Minibinder variants against the phosphonate C-P lyase system protein PhnG

Target, PhnG from Hyphomicrobiales: MTTRSERMTLLAASDPAELDKHWKEFDRHPSLKWTRRPQVGAIAVRGRASRTGSLFELGEMTVTRCSVEVDGVRGYSYVAGRNKRHAALAAVFDALAESDGLNRSQIERILADLQAKLDRRRAGKIARANTSVVDLQE

Starting binder, 70 residues: SLAAAIQMILNLAALDPDADDHNTMRLSPDVPVRMRKRPNGPPEVIVDARDLKVTLTLEDDVLDLTFEPR

Predicted complex (target, then binder):
């Protein structure tokens, strides 16, 4: 169905408030062992116009990494921005989704809800952008 | 589309870098995104658009974007 990378992408793109709500409502709160506490960092972004072109700086991207172990299963996150709780929750849900635990149906419903909300947010942004482009160029 | 490719390479960096797998994920109907593992380097995420190919690599907290016209 959904690959692990696609699931990690969904969690990273989800509203952290929605992740928090789902966590608070989760049927169990297992022990969490942080193998990498949420850590804010930066990635240098470079570009080049071809394989032989000179590298040039494009900027920096703030990122947050986290890893956690839940019942012997490791979850990971690497999200844009500096929101440590977002990274922590994304890692926890990644671990839960990788486990064969009793909560599989609840996890699947959570992921479906997050995907639906993300799709609606993206549809709204595309509609506004298209309207703005038409207004400016026509 | 580029944002999704960046997230894919971040995910790969967070996971097991030793996994040997050539997977393709399509982000939109018109723009395929592929991952290619290299035996002697970081994995590549490739965005293959109509007029442009963008290859992403992430190593040592540096994201390199290589733009190639088609």
């Amino acid at each position: 169905m959904t690959t692990r990378s696609e699931r990690m992408t969904l969690l990273a793109a989800s509203d952290p408030a929605e992740l928090d709500k789902h966590w608070k409502e989760f049927d169990r709160h297992p022990s969490l062992k942080w193998t990498r506490r949420p850590q804010v960092g930066a990635i240098a972004v470079r570009g080049r116009a071809s394989r032989t072109g000179s590298l040039f700086e494009l900027g920096e991207m703030t990122v947050t990494r986290c890893s956690v172990e839940v019942d012997g299963v490791r979850g990971y996150s690497y999200v844009a921005g500096r929101n440590k709780r977002h990274a922590a929750l994304a890692a926890v849900f990644d671990a839960l989704a990788e486990s064969d635990g009793l909560n599989r149906s609840q996890i699947e419903r959570i992921l479906a809800d997050l995907q639906a909300k993300l799709d609606r947010r993206r549809a709204g942004k595309i509609a506004r952008a298209n309207t703005s482009v038409v207004d400016l160029q026509e | 589309s580029l944002a999704a490719a960046i997230q894919m390479i971040l995910n790969l960096a967070a996971l097991d870098p030793d996994a040997d797998d050539h997977n393709t994920m399509r982000l939109s109907p018109d723009v395929p995104v592929r991952m290619r593992k290299r035996p002697n380097g970081p994995p590549e995420v490739i965005v293959d658009a109509r007029d442009l190919k963008v290859t992403l690599t992430l190593e040592d907290d540096v994201l390199d974007l290589t733009f190639e016209p088609r």

The site has two main parts. Binder strand 5 and the loop before it pair backbone to backbone with target A44, R46, R48 and S50, along an arginine-rich strand and its adjoining loop. Binder helix 1 lies against target helix residues S5, M8, T9 and A12 and the sheet around target M61 and Y78.

All structures and binding outcomes here are computed predictions, not measurements. Each candidate makes one or more replacements in the binder and is compared with the template, the best design so far.

1. A13L+A14I changes neighbours in helix 1. Both alanines rest against target Y78, and the A13 backbone hydrogen-bonds to target R65. Once the pair is in the sequence, affinity is predicted to be lower. I14 touches target M8 and Y78, but L13 has no steady contact, and binder N11 loses its hydrogen bonds to target S5. The added bulk may disturb the seating of the helix. The starting design remains the template.

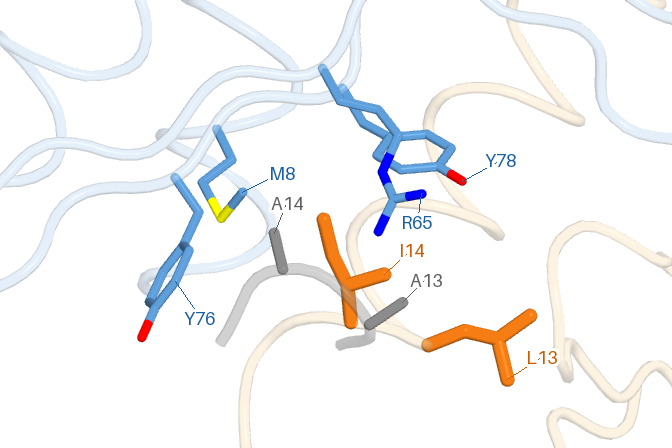
A13L+A14I near target M8, R65, Y76 and Y78, with old side chains gray, new ones orange and target residues blue. Each close-up shows one of several predicted models, with close polar atoms joined by dashes; the discussion ignores those that don't recur across predictions.

2. D16P+N23A alters the loop after helix 1 and a position in strand 1. Neither old residue has a steady target contact. The affinity prediction is an improvement over the template. P16 meets target Y76, while A23 stays out of contact. Proline may offer the aromatic ring a nonpolar surface and stiffen the loop, though this candidate does not separate the replacements. Both are carried forward.

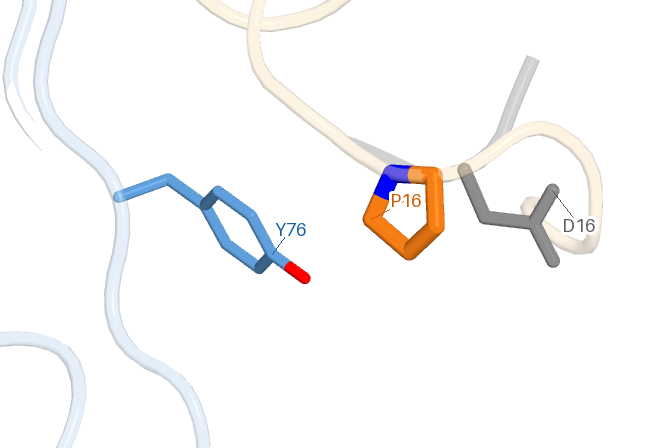
D16P beside target Y76.

3. N11K replaces a helix 1 asparagine that hydrogen-bonds to target S5 and T9 and touches target M8. Set against the template, its modelled binding is judged far worse. K11 lies along target M8, T9 and A12 without those hydrogen bonds, the binder shifts, and binder Q7 loses its bond to the target Y78 backbone. Lysine is probably too long for this spot. The template stays.

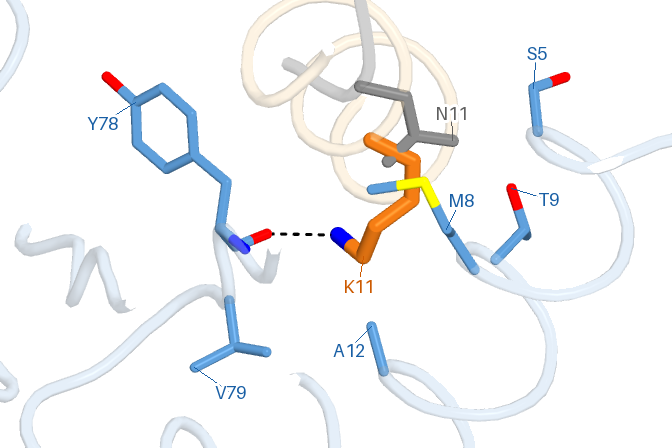
N11K among target S5, M8, T9, A12, Y78 and V79.

4. L63F+E68A changes strand 5, where L63 sits against target I43 and V45 and E68 forms a salt bridge with target R51. Once both are made, the predicted interaction is severely undermined. F63 keeps the leucine's contacts and backbone pairing and adds target M61, while A68 only grazes target A49. Crowding by the ring, the lost salt bridge or both could be responsible. Neither is kept.

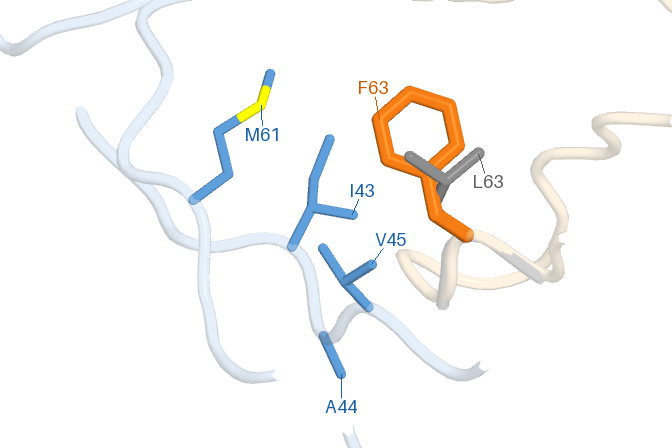
L63F with target I43, A44, V45 and M61.

5. K53S replaces a strand 4 lysine that lies near the likewise positive target R51. In this variant, the binder's computed hold on the target is essentially unchanged. S53 makes no lasting contact. Any repulsion it relieves is presumably small, as long, flexible side chains can turn away from each other. The template keeps K53.

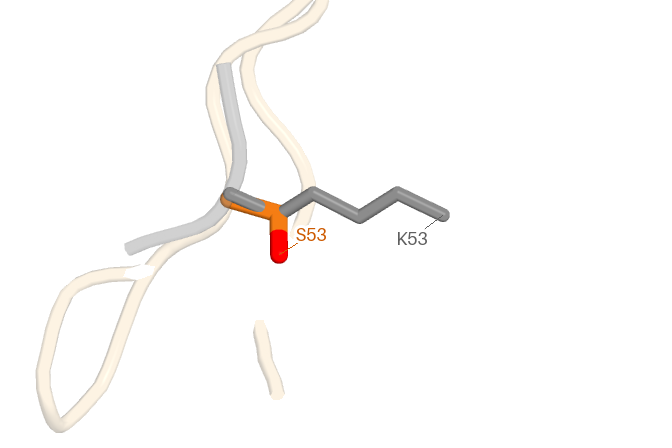
K53S, with no target residue close enough to draw.

6. L63D puts aspartate in place of the strand 5 leucine that touches target I43 and V45 and pairs with the backbone of target A44 and R46. With it in the sequence, affinity is expected to be far lower. The binder can no longer be placed reliably on the target. A likely cause is the cost of stripping water from a carboxylate against a nonpolar patch. L63 stays.

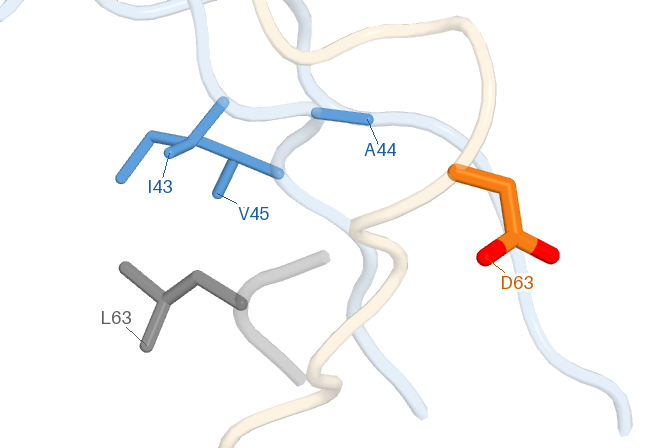
L63D laid onto the template's pose, with target I43, A44 and V45.

7. M35Y+P69D changes M35 in strand 2, which touches target S5, and P69 in strand 5, which brushes target A49. Predicted affinity shows no real departure from the template. Y35 keeps the contact with target S5 and hydrogen-bonds to target T3, while D69 has no steady partner. The new bond may be worth little more than the bond to water it replaces. The pair is set aside.

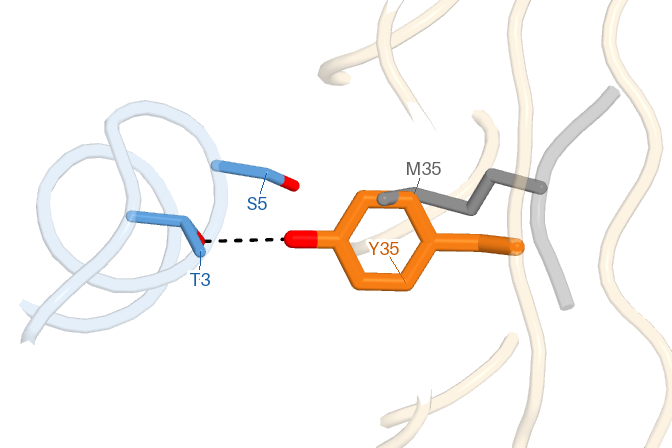
M35Y next to target T3 and S5.

8. N11S returns to the helix 1 asparagine that touches target M8 and bonds to target S5 and T9. Compared with the template, its predicted binding is judged far better. S11 still touches target M8 and hydrogen-bonds to both the backbone and side chain of target T9. Binder Q7 gains a bond to the target A80 backbone, and binder L10 gains target V63 and A80. A short polar side chain seems to let the helix settle in, which also fits the lysine result. This becomes the template.

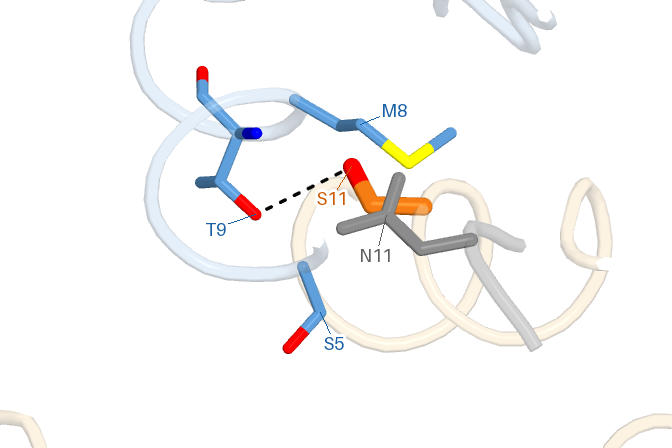
N11S with target S5, M8 and T9.

9. L65F enlarges a strand 5 leucine that contacts target V45 and pairs with the backbone of target R46 and R48. Once it is made, the modelled interaction is preserved about as in the template. F65 makes the same contacts, while binder L63 loses touch with target V45. There appears to be room for a ring, but no net benefit. L65 is retained.

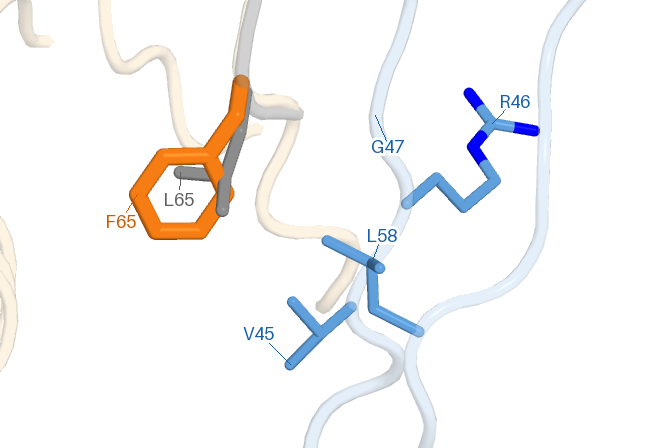
L65F near target V45, R46, G47 and L58.

10. R50P replaces a binder loop arginine with no steady target contact. The variant's predicted hold on the target is about the same. P50 also stays clear of the target, so the lost charge and stiffer backbone probably matter little to the interface. The template is unchanged.

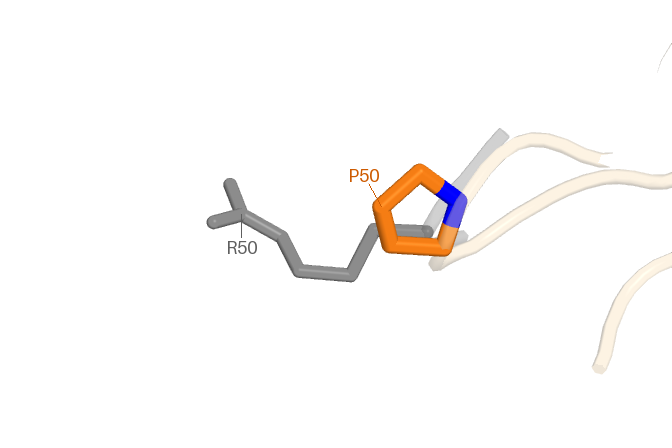
R50P, with no target residue near enough to be shown.

11. L10V+M35Y changes L10 in helix 1, which lies against target V63, Y78 and A80, and M35, which touches target S5. With both in the sequence, affinity is predicted to be far lower. V10 reaches only target Y78, while Y35 hydrogen-bonds to target T3 and E6. Valine is shorter than leucine and less suited to a helix, and Y35 is tolerated in candidate 7, so L10V is the likelier cause, though it is not isolated. Neither is kept.

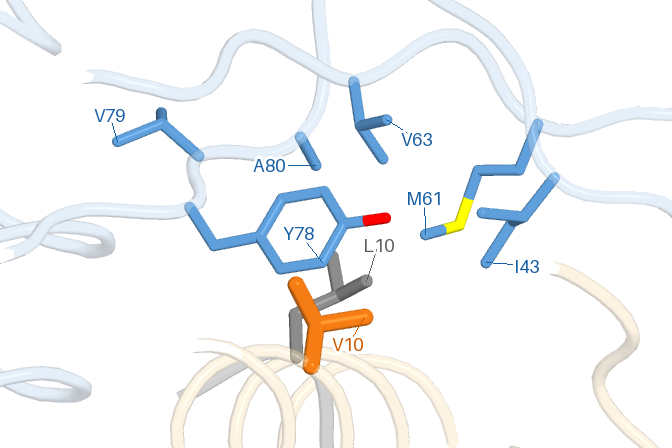
L10V among target I43, M61, V63, Y78, V79 and A80.

12. H22E replaces a strand 1 histidine at the very edge of contact with target T3. The affinity prediction is level with the template. E22 touches target T3 just as lightly. The salt bridge from binder E68 to target R51 disappears without evident cost, which suggests that it contributes little. H22 stays.

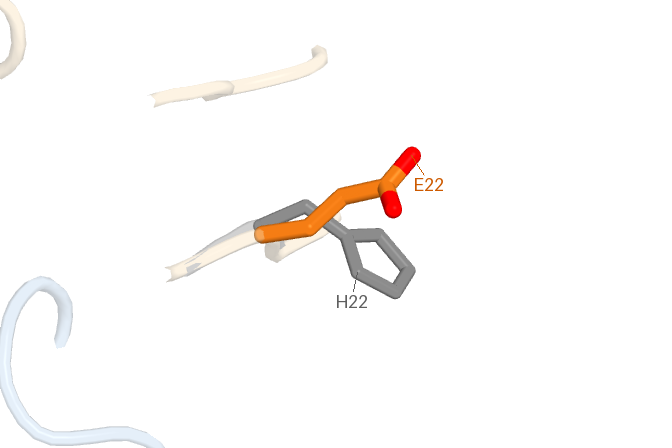
H22E, with no target residue within drawing range.

13. L63K puts a positive charge at the strand 5 position facing target I43 and V45. Against the template, its computed binding is judged far worse. No dependable bound arrangement emerges. Since aspartate fares similarly, the trouble is probably charge of either sign on this nonpolar patch. The template stands.

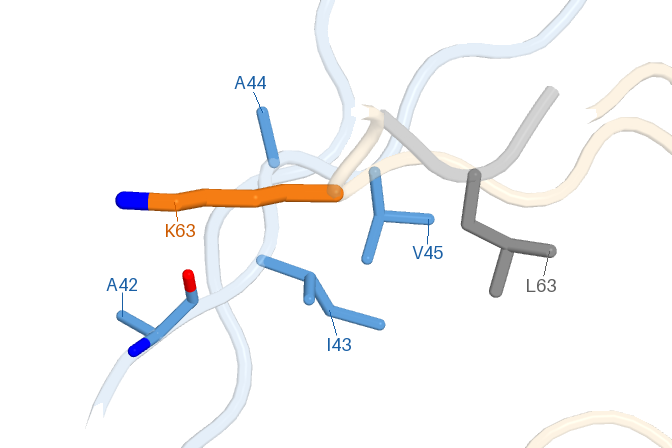
L63K laid onto the template's pose, with target A42, I43, A44 and V45.

14. L63E+E68R makes the leucine over target I43 and V45 acidic and reverses the charge paired with target R51. Once both are made, the predicted interaction is greatly weakened. The complex is too uncertain for contacts to be read. E63 fits the pattern of other charges at that position, although R68 may also repel target R51. Both are dropped.

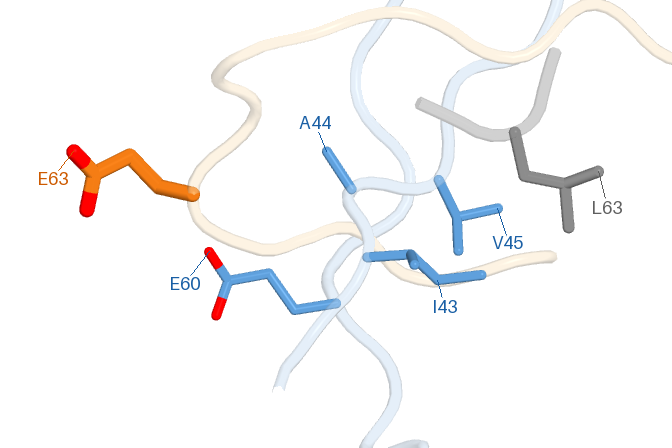
L63E laid onto the template's pose, with target I43, A44, V45 and E60.

15. V62R replaces a strand 5 valine that leans on target R46. In this variant, the binder's modelled hold is practically unchanged. R62 still lies along target R46 despite their like charges, and binder D64 gains contact with target L55. Strand side chains alternate sides, so position 62 faces away from L63, plausibly into water that screens the charge. V62 is retained.

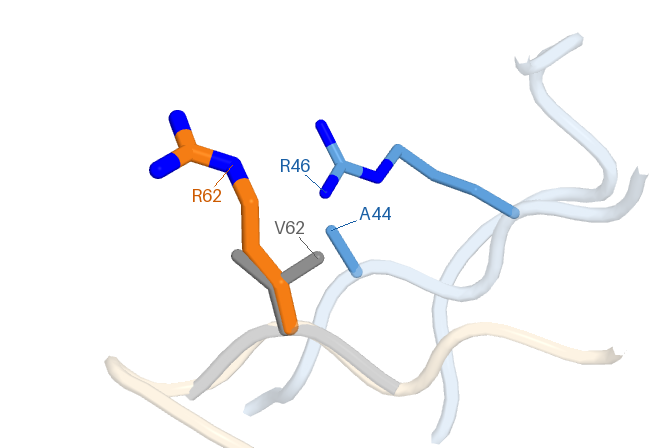
V62R beside target A44 and R46.

16. A23N restores the starting residue in strand 1, where the template's alanine now touches target E6. With asparagine back, affinity is expected to be about the same. N23 hydrogen-bonds to target T3 and S5 and still touches target E6, to no net advantage. This points to D16P as the useful half of candidate 2, although the template has since gained S11. A23 stays.

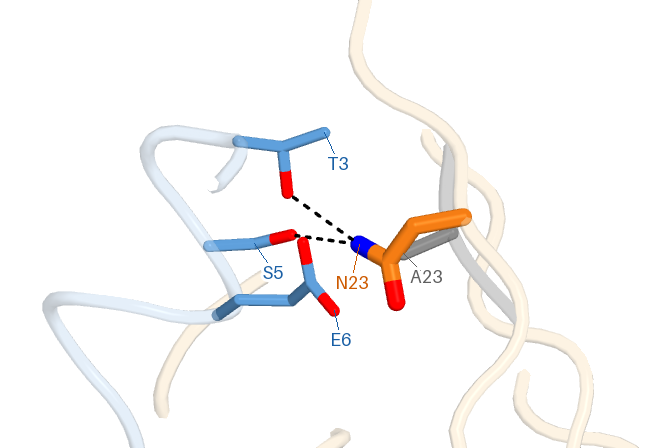
A23N with target T3, S5 and E6.

17. P16F+L58W replaces the loop proline resting on target Y76 and a strand 4 leucine that skims target I43 and Y78. The affinity prediction is a steep decline from the template. The variant has no trustworthy placement, so contacts cannot explain the result. Either large ring might crowd the interface or disturb the binder's fold. Neither is carried forward.

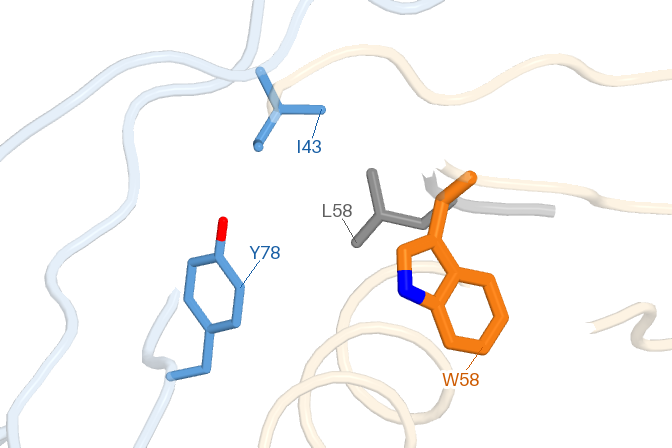
L58W near target I43 and Y78.

18. M35G removes the strand 2 side chain that touches target S5. Weighed against the template, its predicted binding is judged better. G35 has no steady contact itself, but binder H22 now rests on target T3 and bonds to it through its own backbone, and binder Q7 regains target T9. Binder D21 and M25 lose contacts with target T3 and E6, respectively. Removing bulk may let strand 1 reseat, room that tyrosine would not provide. This becomes the template.

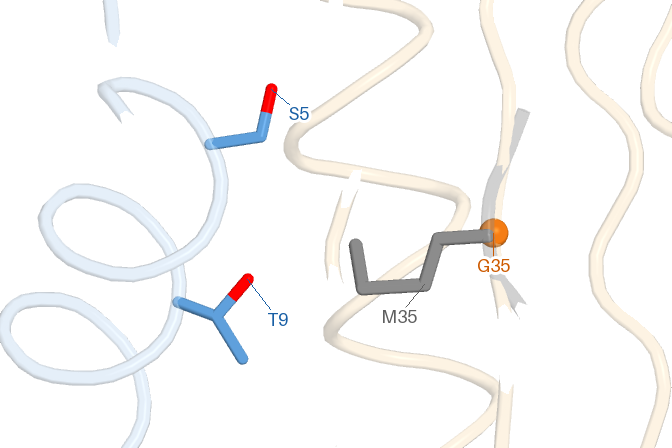
M35G near target S5 and T9.

19. H22T replaces the strand 1 histidine that now rests on target T3 and makes a backbone hydrogen bond to it. Once it is made, the computed interaction is preserved. T22 keeps the bond and loses the packing. Together with H22E, this suggests that the side chain matters little here. The template is retained.

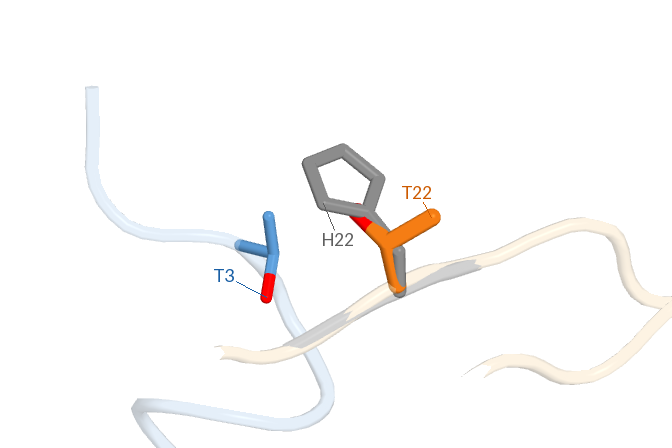
H22T beside target T3.

The best design overall is candidate 18, which carries N11S+D16P+N23A+M35G. Its interface is modelled with confidence, and it is predicted to bind far better than the start.

Final sequence: SLAAAIQMILSLAALPPDADDHATMRLSPDVPVRGRKRPNGPPEVIVDARDLKVTLTLEDDVLDLTFEPR

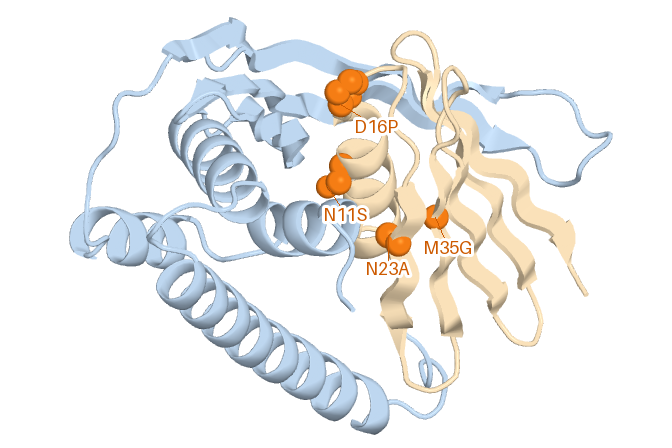
The whole final complex, with the target pale blue, the binder pale orange and the side chains that differ from the start as orange spheres.

The predictions favor a binder that pairs a strand with the backbone of target A44, R46, R48 and S50 and covers target I43 and V45 with leucine at binder position 63. On helix 1 they favor small, polar serine at 11 against target M8 and T9, with Q7 bonding to the backbone of target Y78 and A80. Paired replacements also support keeping leucine at 10 over target V63, Y78 and A80, and alanines at 13 and 14. Beyond the helix, they favor proline at binder position 16 against target Y76, and glycine at 35.

They disfavor charge of either sign at binder position 63 and lysine at 11. Large aromatics at 16, 58 and 63 also look risky, though each is tested only alongside another replacement. Binder positions 22, 23, 50, 53, 62, 65 and 69 tolerate the changes tried. Overall, predicted affinity responds more to side chains that fit the central surfaces than to extra hydrogen bonds or charge adjustments at the rim.